Researcher: The target is RuvB, the ATP-dependent Holliday junction DNA helicase. The site is a mostly helical surface mixing hydrophobic and charged side chains.

The target sequence is: MEKMLYVADESMATAVFLALRLEKPLLIEGEPGCGKTEVAKVLAQMLKTELIRLQCYEGITASQALYEWDYPRQLLHIRLMESSKSVDEISREIFSDKFLLKRPLLAALLHQGPNPPVLLIDEVDRSDEEFEGFLLEVLAEYQVTIPELGTIKAEKKPIVILTSNRTREVGDGLRRRCLYLYVTYPSPEKERRILQLRVPDLPPQLADEVVDFVQRLRAIPEISKKPGISETVDWANALKALNAREINQAIINSTISCLVKSEDDLNILKGVGIF

The starting 72-residue minibinder is: MSDDEDEEELLEEAERITDRFQDVLKRWFPESGDPEIDELMYKLIAEGFNVMSIQIDADDDDDDDDDDDDDR

Folding the sequences together gives this model.
């Protein structure tokens, strides 16, 4: 592998390049509000392809992620046709695409187009080990066997992005299958540029103070719900609306609700003395 | 510089990067063994993510959905 490809092992560009080059799933972990899903959205835009999202949750099953037969419609069809068609004809009809409920994983495998779809498996840490084992099987060969239809194999391997907020440790099996990226909040320089676009009338010196304060707030380990870029933009807009020229204790006290959303975090900030 | 002009320039740059990425992608897989094409793909990914990450507005809930919407 090229030395340049590993210069920034934690960098987003290197992880994405390797995921495409090696055709491996990318597991993205990070702090809440760090834009983990953004990787999938940007990549789908660059590929001019479909973004297919599978939202994980506690209790998600293989059928909820892959496919189900529409049993009520199948039964109705059998009842309606039983006097006019043979058993063989009805059997072929009820096990056709018409009665197949395609869930995100199957939709990704069946995707058609010049470029592969981006499959976002969102919050895989909300699922369990059984579901992870199911994912490992599907992602090994990018195929699934439906007994009535046979094996469905992707024409173009989906580009797979998995996200985790680390509410549970993702199992070693899935981790070893994936490339890994840890994402954090934007750098001060990137956040400053975002403010310039999103809050254009904000004085540059005030923008610097906003970014500095938010970056220092995020550095406090005890804060559980750290502000993301949307909170930074909200705070900057609040300061602009109040015609603030600088950040001082009074303006912080009146606007801290833009950045801190819980009493526990507010008390931590007061205890540290940041404001 | 104008804020409308800056945003329009970023959108145009994002489109140019995307178009070039598509052109290079046609030559890259499955027969990429060319280090120059690999390096070009890496640069286009880096540029595309940089430009598009700046464009994505804070009003989009996607960055924060991971924590609060999961309980439904």

Modeller: Every structure here is a prediction, and each effect on binding is computed rather than measured.

Researcher: What comes of D3A+D4A, early in the binder's first helix?

Modeller: Predicted affinity rises, and this candidate becomes the template, the design that further replacements build on. Ala3 rests against target Pro200 as Asp3 did, but without a negative charge beside target Asp201. Position 4 makes no lasting contact either way. Relief of repulsion is plausible, though neither replacement is tested alone.

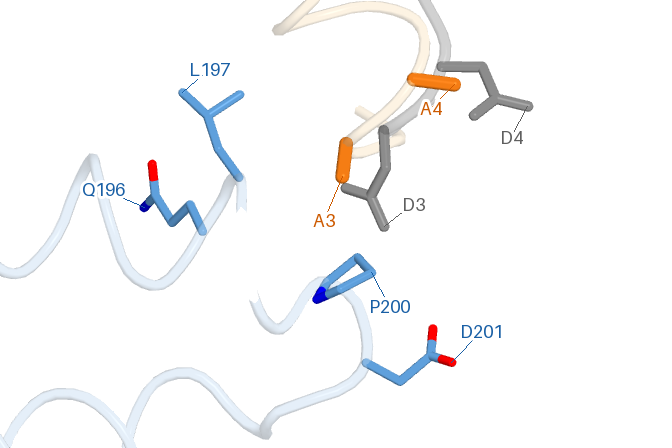
D3A+D4A near target Pro200 and Asp201, with old side chains gray, new ones orange and target residues blue. Dashes in these pictures mark polar contacts in a single prediction; only those that persist from model to model count as bonds in the text.

Researcher: And D6Y, in the same helix?

Modeller: It is a better predicted binder and is kept. Asp6 only grazed target Leu197, whereas Tyr6 lies against both Gln196 and Leu197. The pose shifts, and binder Ile54 trades target Lys190 for Ile194. The ring probably covers this patch better than a short, charged side chain.

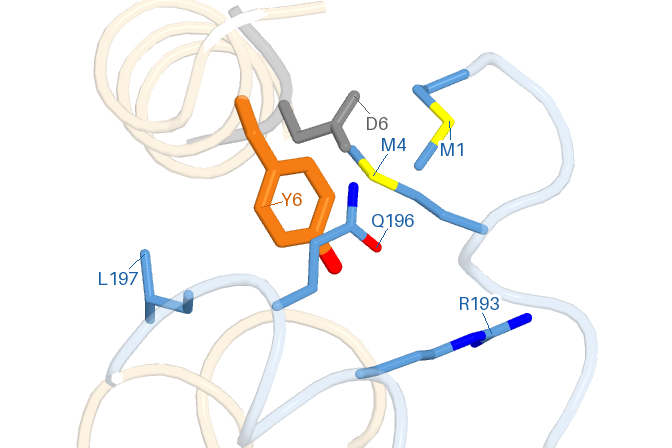
D6Y beside target Arg193, Gln196 and Leu197.

Researcher: How about Y6E+G48R, one in each helix?

Modeller: Predicted affinity falls sharply, so the template stays. No reliable pose emerges, leaving only the old contacts to reason from. Glu6 removes the ring from target Gln196 and Leu197, while Arg48 adds bulk where glycine skimmed target Val42 and Met46. Either could be responsible.

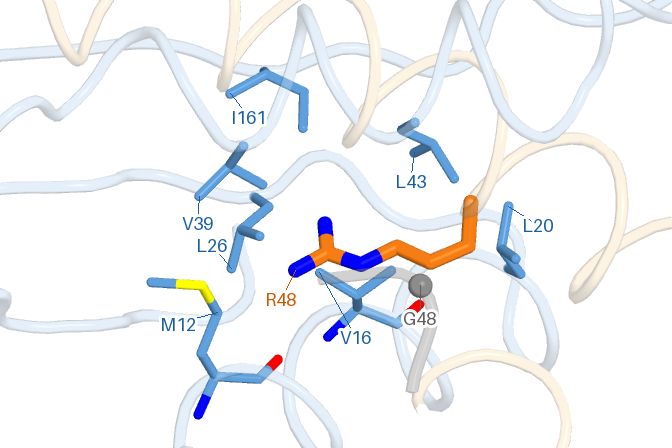
G48R laid onto the template's pose, with target Met12, Val16, Val39 and Leu43.

Researcher: What does I45L+D57Y do in the second helix?

Modeller: It gives a better predicted binder, and both replacements carry forward. Leu45 keeps isoleucine's contacts with target Ala13, Val16 and Phe17 and adds Met46. Asp57 touched target Ile194; Tyr57 also reaches Gly35, Glu38 and Ile229, and hydrogen bonds to Glu38 and the Cys34 backbone. Its own backbone bonds to target Arg198. Fuller packing likely helps, but the pose shifts too, and the credit cannot be divided.

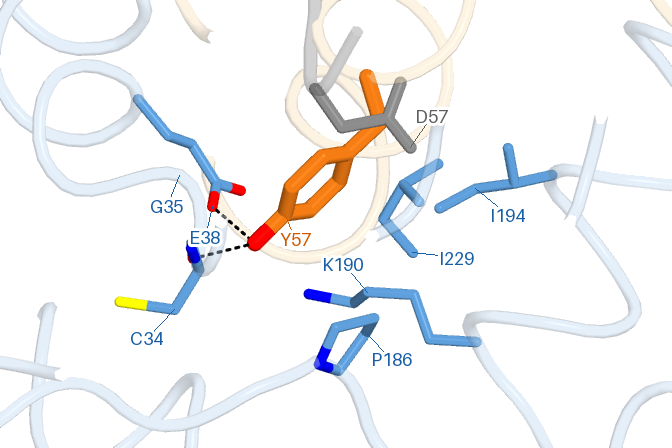
D57Y among target Cys34, Gly35, Glu38, Ile194 and Ile229.

Researcher: And N50E+D61L, in that helix and the tail beyond?

Modeller: Predicted affinity is about level, and the template stands. Asn50 hydrogen bonded to target Arg193, whereas Glu50 sits near the like charge of target Asp9. Leu61 exchanges aspartate's salt bridge to target Arg198 for packing against Arg198, Ile229, Ser230 and Val233. A loss and a gain may be cancelling.

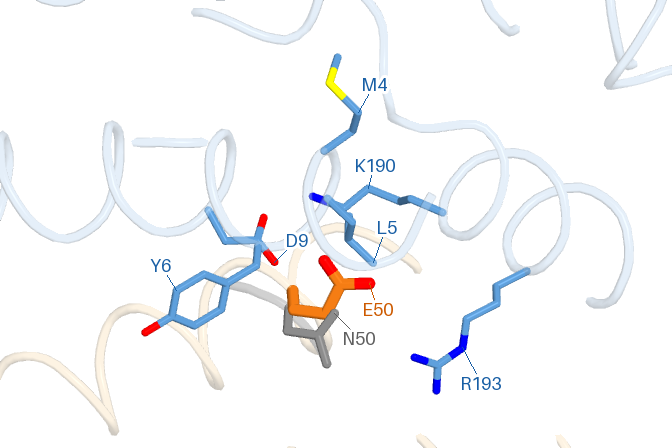
N50E near target Tyr6, Asp9 and Arg193.

Researcher: What happens with F49P+D70N?

Modeller: That is a far poorer predicted binder and is dropped. Phe49, in the second helix, sat among target Asp9, Met12, Ala13, Val16, Val39 and Val42. In a different pose, Pro49 meets Met12, Gly35, Val39 and Val183. Tail position 70 stays unengaged. Proline is the likelier culprit, since it removes the ring and tends to break helices.

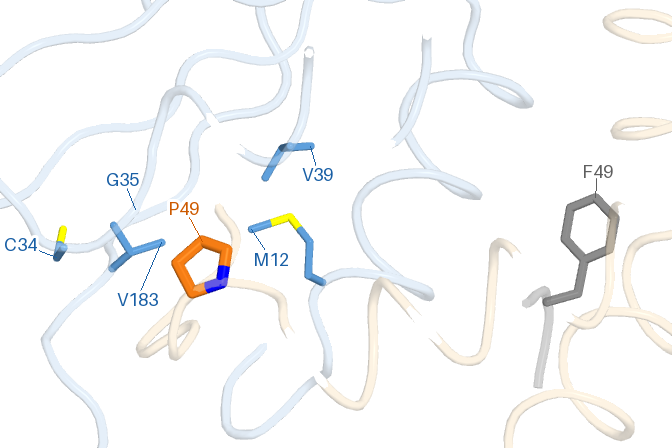
F49P with target Met12, Gly35, Val39 and Val183, the old binder laid onto the new pose.

Researcher: What about R72Q, at the binder's C-terminus?

Modeller: Predicted affinity hardly moves, so the template keeps Arg72. Neither side chain settles against the target, which fits that result.

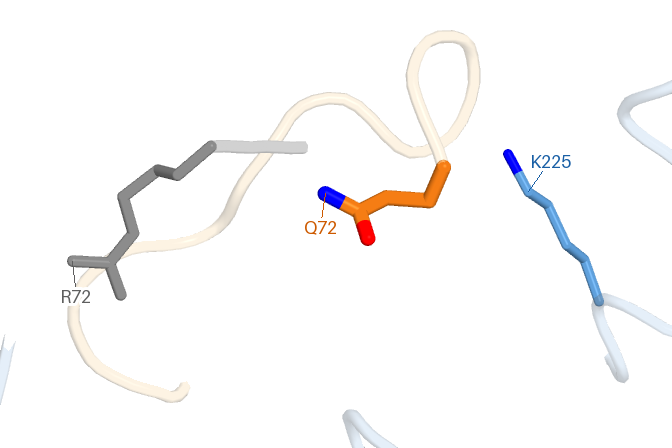
R72Q with target Lys225, the old binder overlaid on the new pose.

Researcher: How does K43M+A58V fare, both in the second helix?

Modeller: Predicted affinity falls, and neither is kept. Position 43 has no stable contact in either form. Ala58 nestled against target Leu197 and Arg198, its backbone hydrogen bonding to the arginine; Val58 merely brushes Arg198. Branched valine may be too bulky for that close approach.

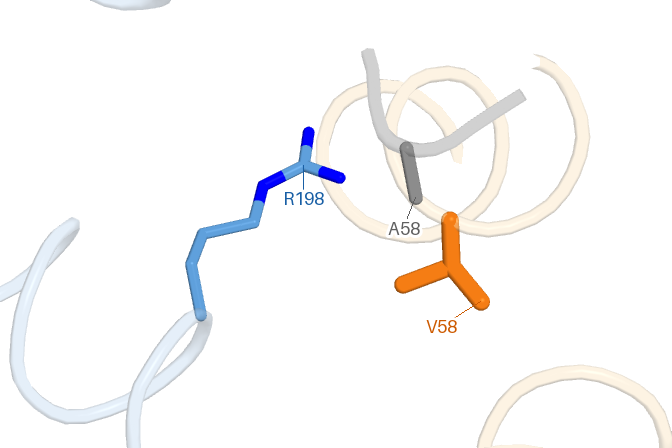
A58V beside target Arg198, the old binder overlaid on the new pose.

Researcher: And G48K+D70Y?

Modeller: This candidate is a much poorer predicted binder and is discarded. It has no trustworthy pose to inspect. Asp70 had no regular partner, while Gly48 lay close to target Val42 and Met46. Both candidates with a long, positive side chain at 48 lose a reliable pose, suggesting little tolerance there, although each carries another replacement.

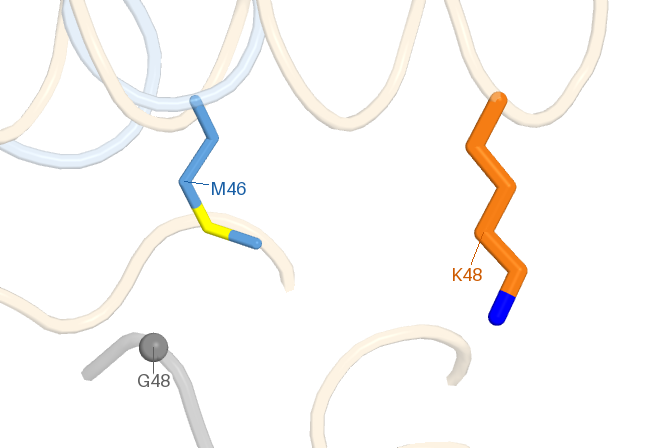
G48K laid onto the template's pose, beside target Met46.

Researcher: What follows from E47I+D66V, in the second helix and tail?

Modeller: A large fall in predicted affinity, so the template holds. Unlike Glu47, Ile47 touches the target's Tyr6, while Val66 loses aspartate's faint contacts with target Glu123 and Asn165. Binder Phe49, Asn50 and Ile54 lose touch with target Asp9, Tyr6 and Ile194, respectively. These changes do not readily explain so large a drop.

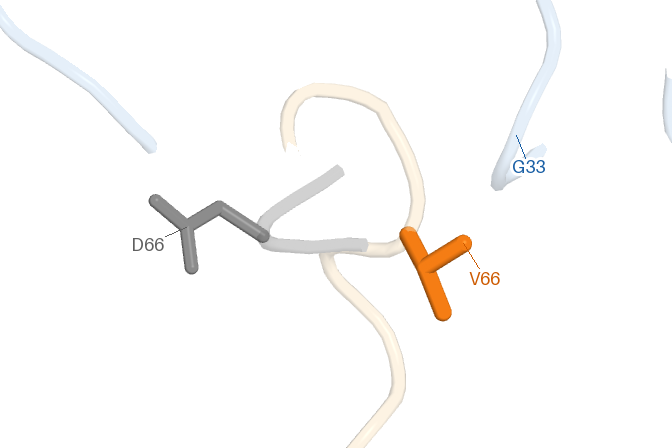
D66V with target Gly33, the old binder overlaid on the new pose.

Researcher: And D67N+D70F, both in the tail?

Modeller: Predicted affinity is essentially unchanged, and the pair is left behind. Asp67 only skimmed target Glu123, and neither new residue finds a steady partner. This stretch seems to contribute little.

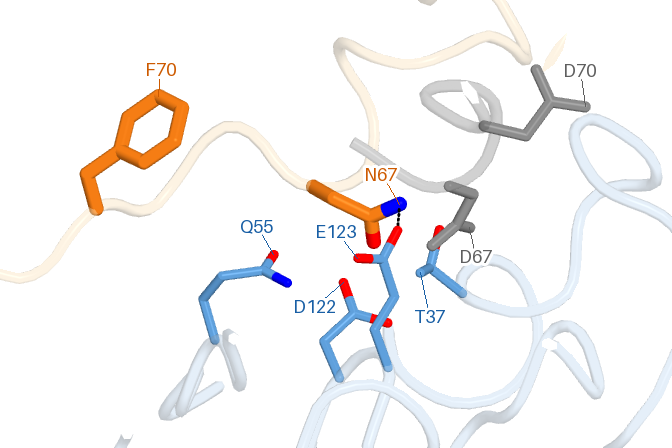
D67N+D70F with target Asp122 and Glu123, the old binder overlaid on the new pose.

Researcher: What does E7D+L25Y do in the first helix?

Modeller: It makes a poorer predicted binder, so the template remains. Glu7 leaned on target Leu197, which the shorter Asp7 no longer holds. Tyr25 meets target Leu47 more fully than leucine did, but binder Tyr6 and Gln22 lose hydrogen bonds to target Arg193 and the Met46 backbone, respectively. Those losses may outweigh the added packing.

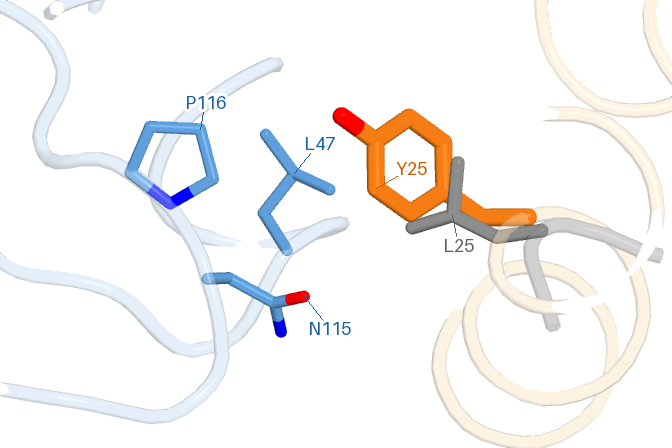
L25Y near target Leu47, Asn115 and Pro116.

Researcher: How about Y42R+D61L?

Modeller: Predicted affinity rises, making this the template. Arg42, in the second helix, retains tyrosine's packing against target Ala13 and Thr14 and adds a hydrogen bond to Thr14. Leu61 again gives up the salt bridge, lying against target Arg198, Ser230 and Val233. A useful Leu61 would fit the earlier level result if Glu50 offset it, but Arg42 could equally supply the gain.

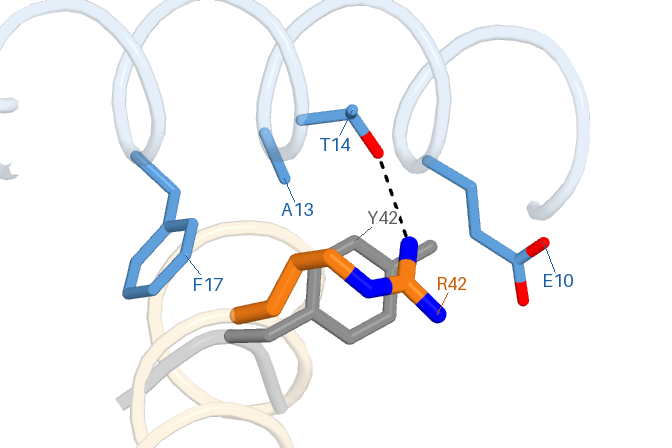
Y42R beside target Glu10, Ala13, Thr14 and Phe17.

Researcher: And D19A+F21V, in the first helix?

Modeller: Predicted affinity falls, and the candidate is set aside. Ala19 cannot form aspartate's salt bridge with target Lys48. Phe21 spanned target Met46 and Leu47, while the smaller Val21 reaches only Met46. Binder Arg42 also loses its bond to target Thr14. Any of these losses could matter.

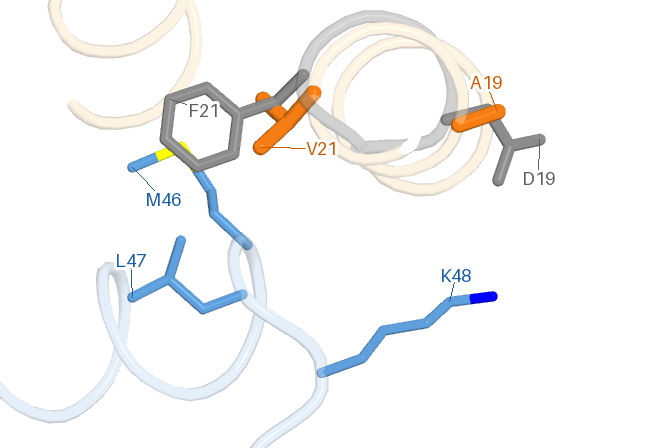
D19A+F21V beside target Met46, Leu47 and Lys48.

Researcher: Which design comes out best overall?

Modeller: The one carrying D3A+D4A+D6Y+Y42R+I45L+D57Y+D61L, a far better predicted binder than the start, with a confidently modelled interface.

Its sequence is: MSAAEYEEELLEEAERITDRFQDVLKRWFPESGDPEIDELMRKLLAEGFNVMSIQIYADDLDDDDDDDDDDR

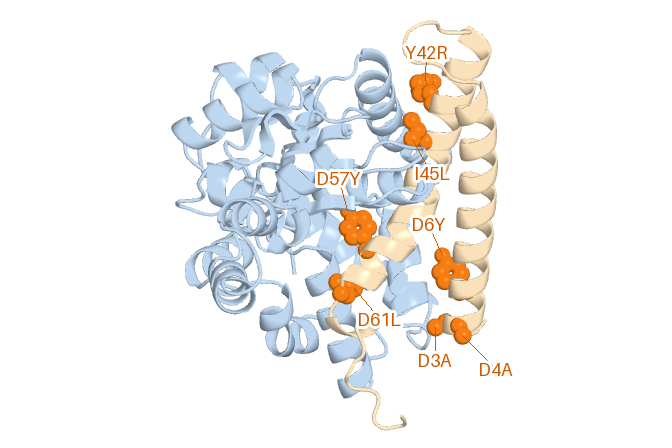
The final complex, with the target pale blue, the binder pale orange and side chains that differ from the start as orange spheres.

Researcher: What does this target want from a binder?

Modeller: The predictions favor a hydrophobic face on the second helix, with Leu45 and Phe49 covering the patch around target Val16, and Tyr57 offering a ring and hydrogen bonding near target Cys34 and Ile194. Arg42 and Leu61 are favored together on either side. On the first helix, they favor an uncharged residue at 3, aromatic Tyr6 and the reach of Glu7 at target Leu197, acidic Asp19 opposite target Lys48, and a large hydrophobic residue at 21.

They argue against proline at binder position 49, long positive side chains at 48, branching at 58 and the E47I+D66V pair, though all these warnings rest on paired replacements. Changes from position 67 onward show no predicted benefit.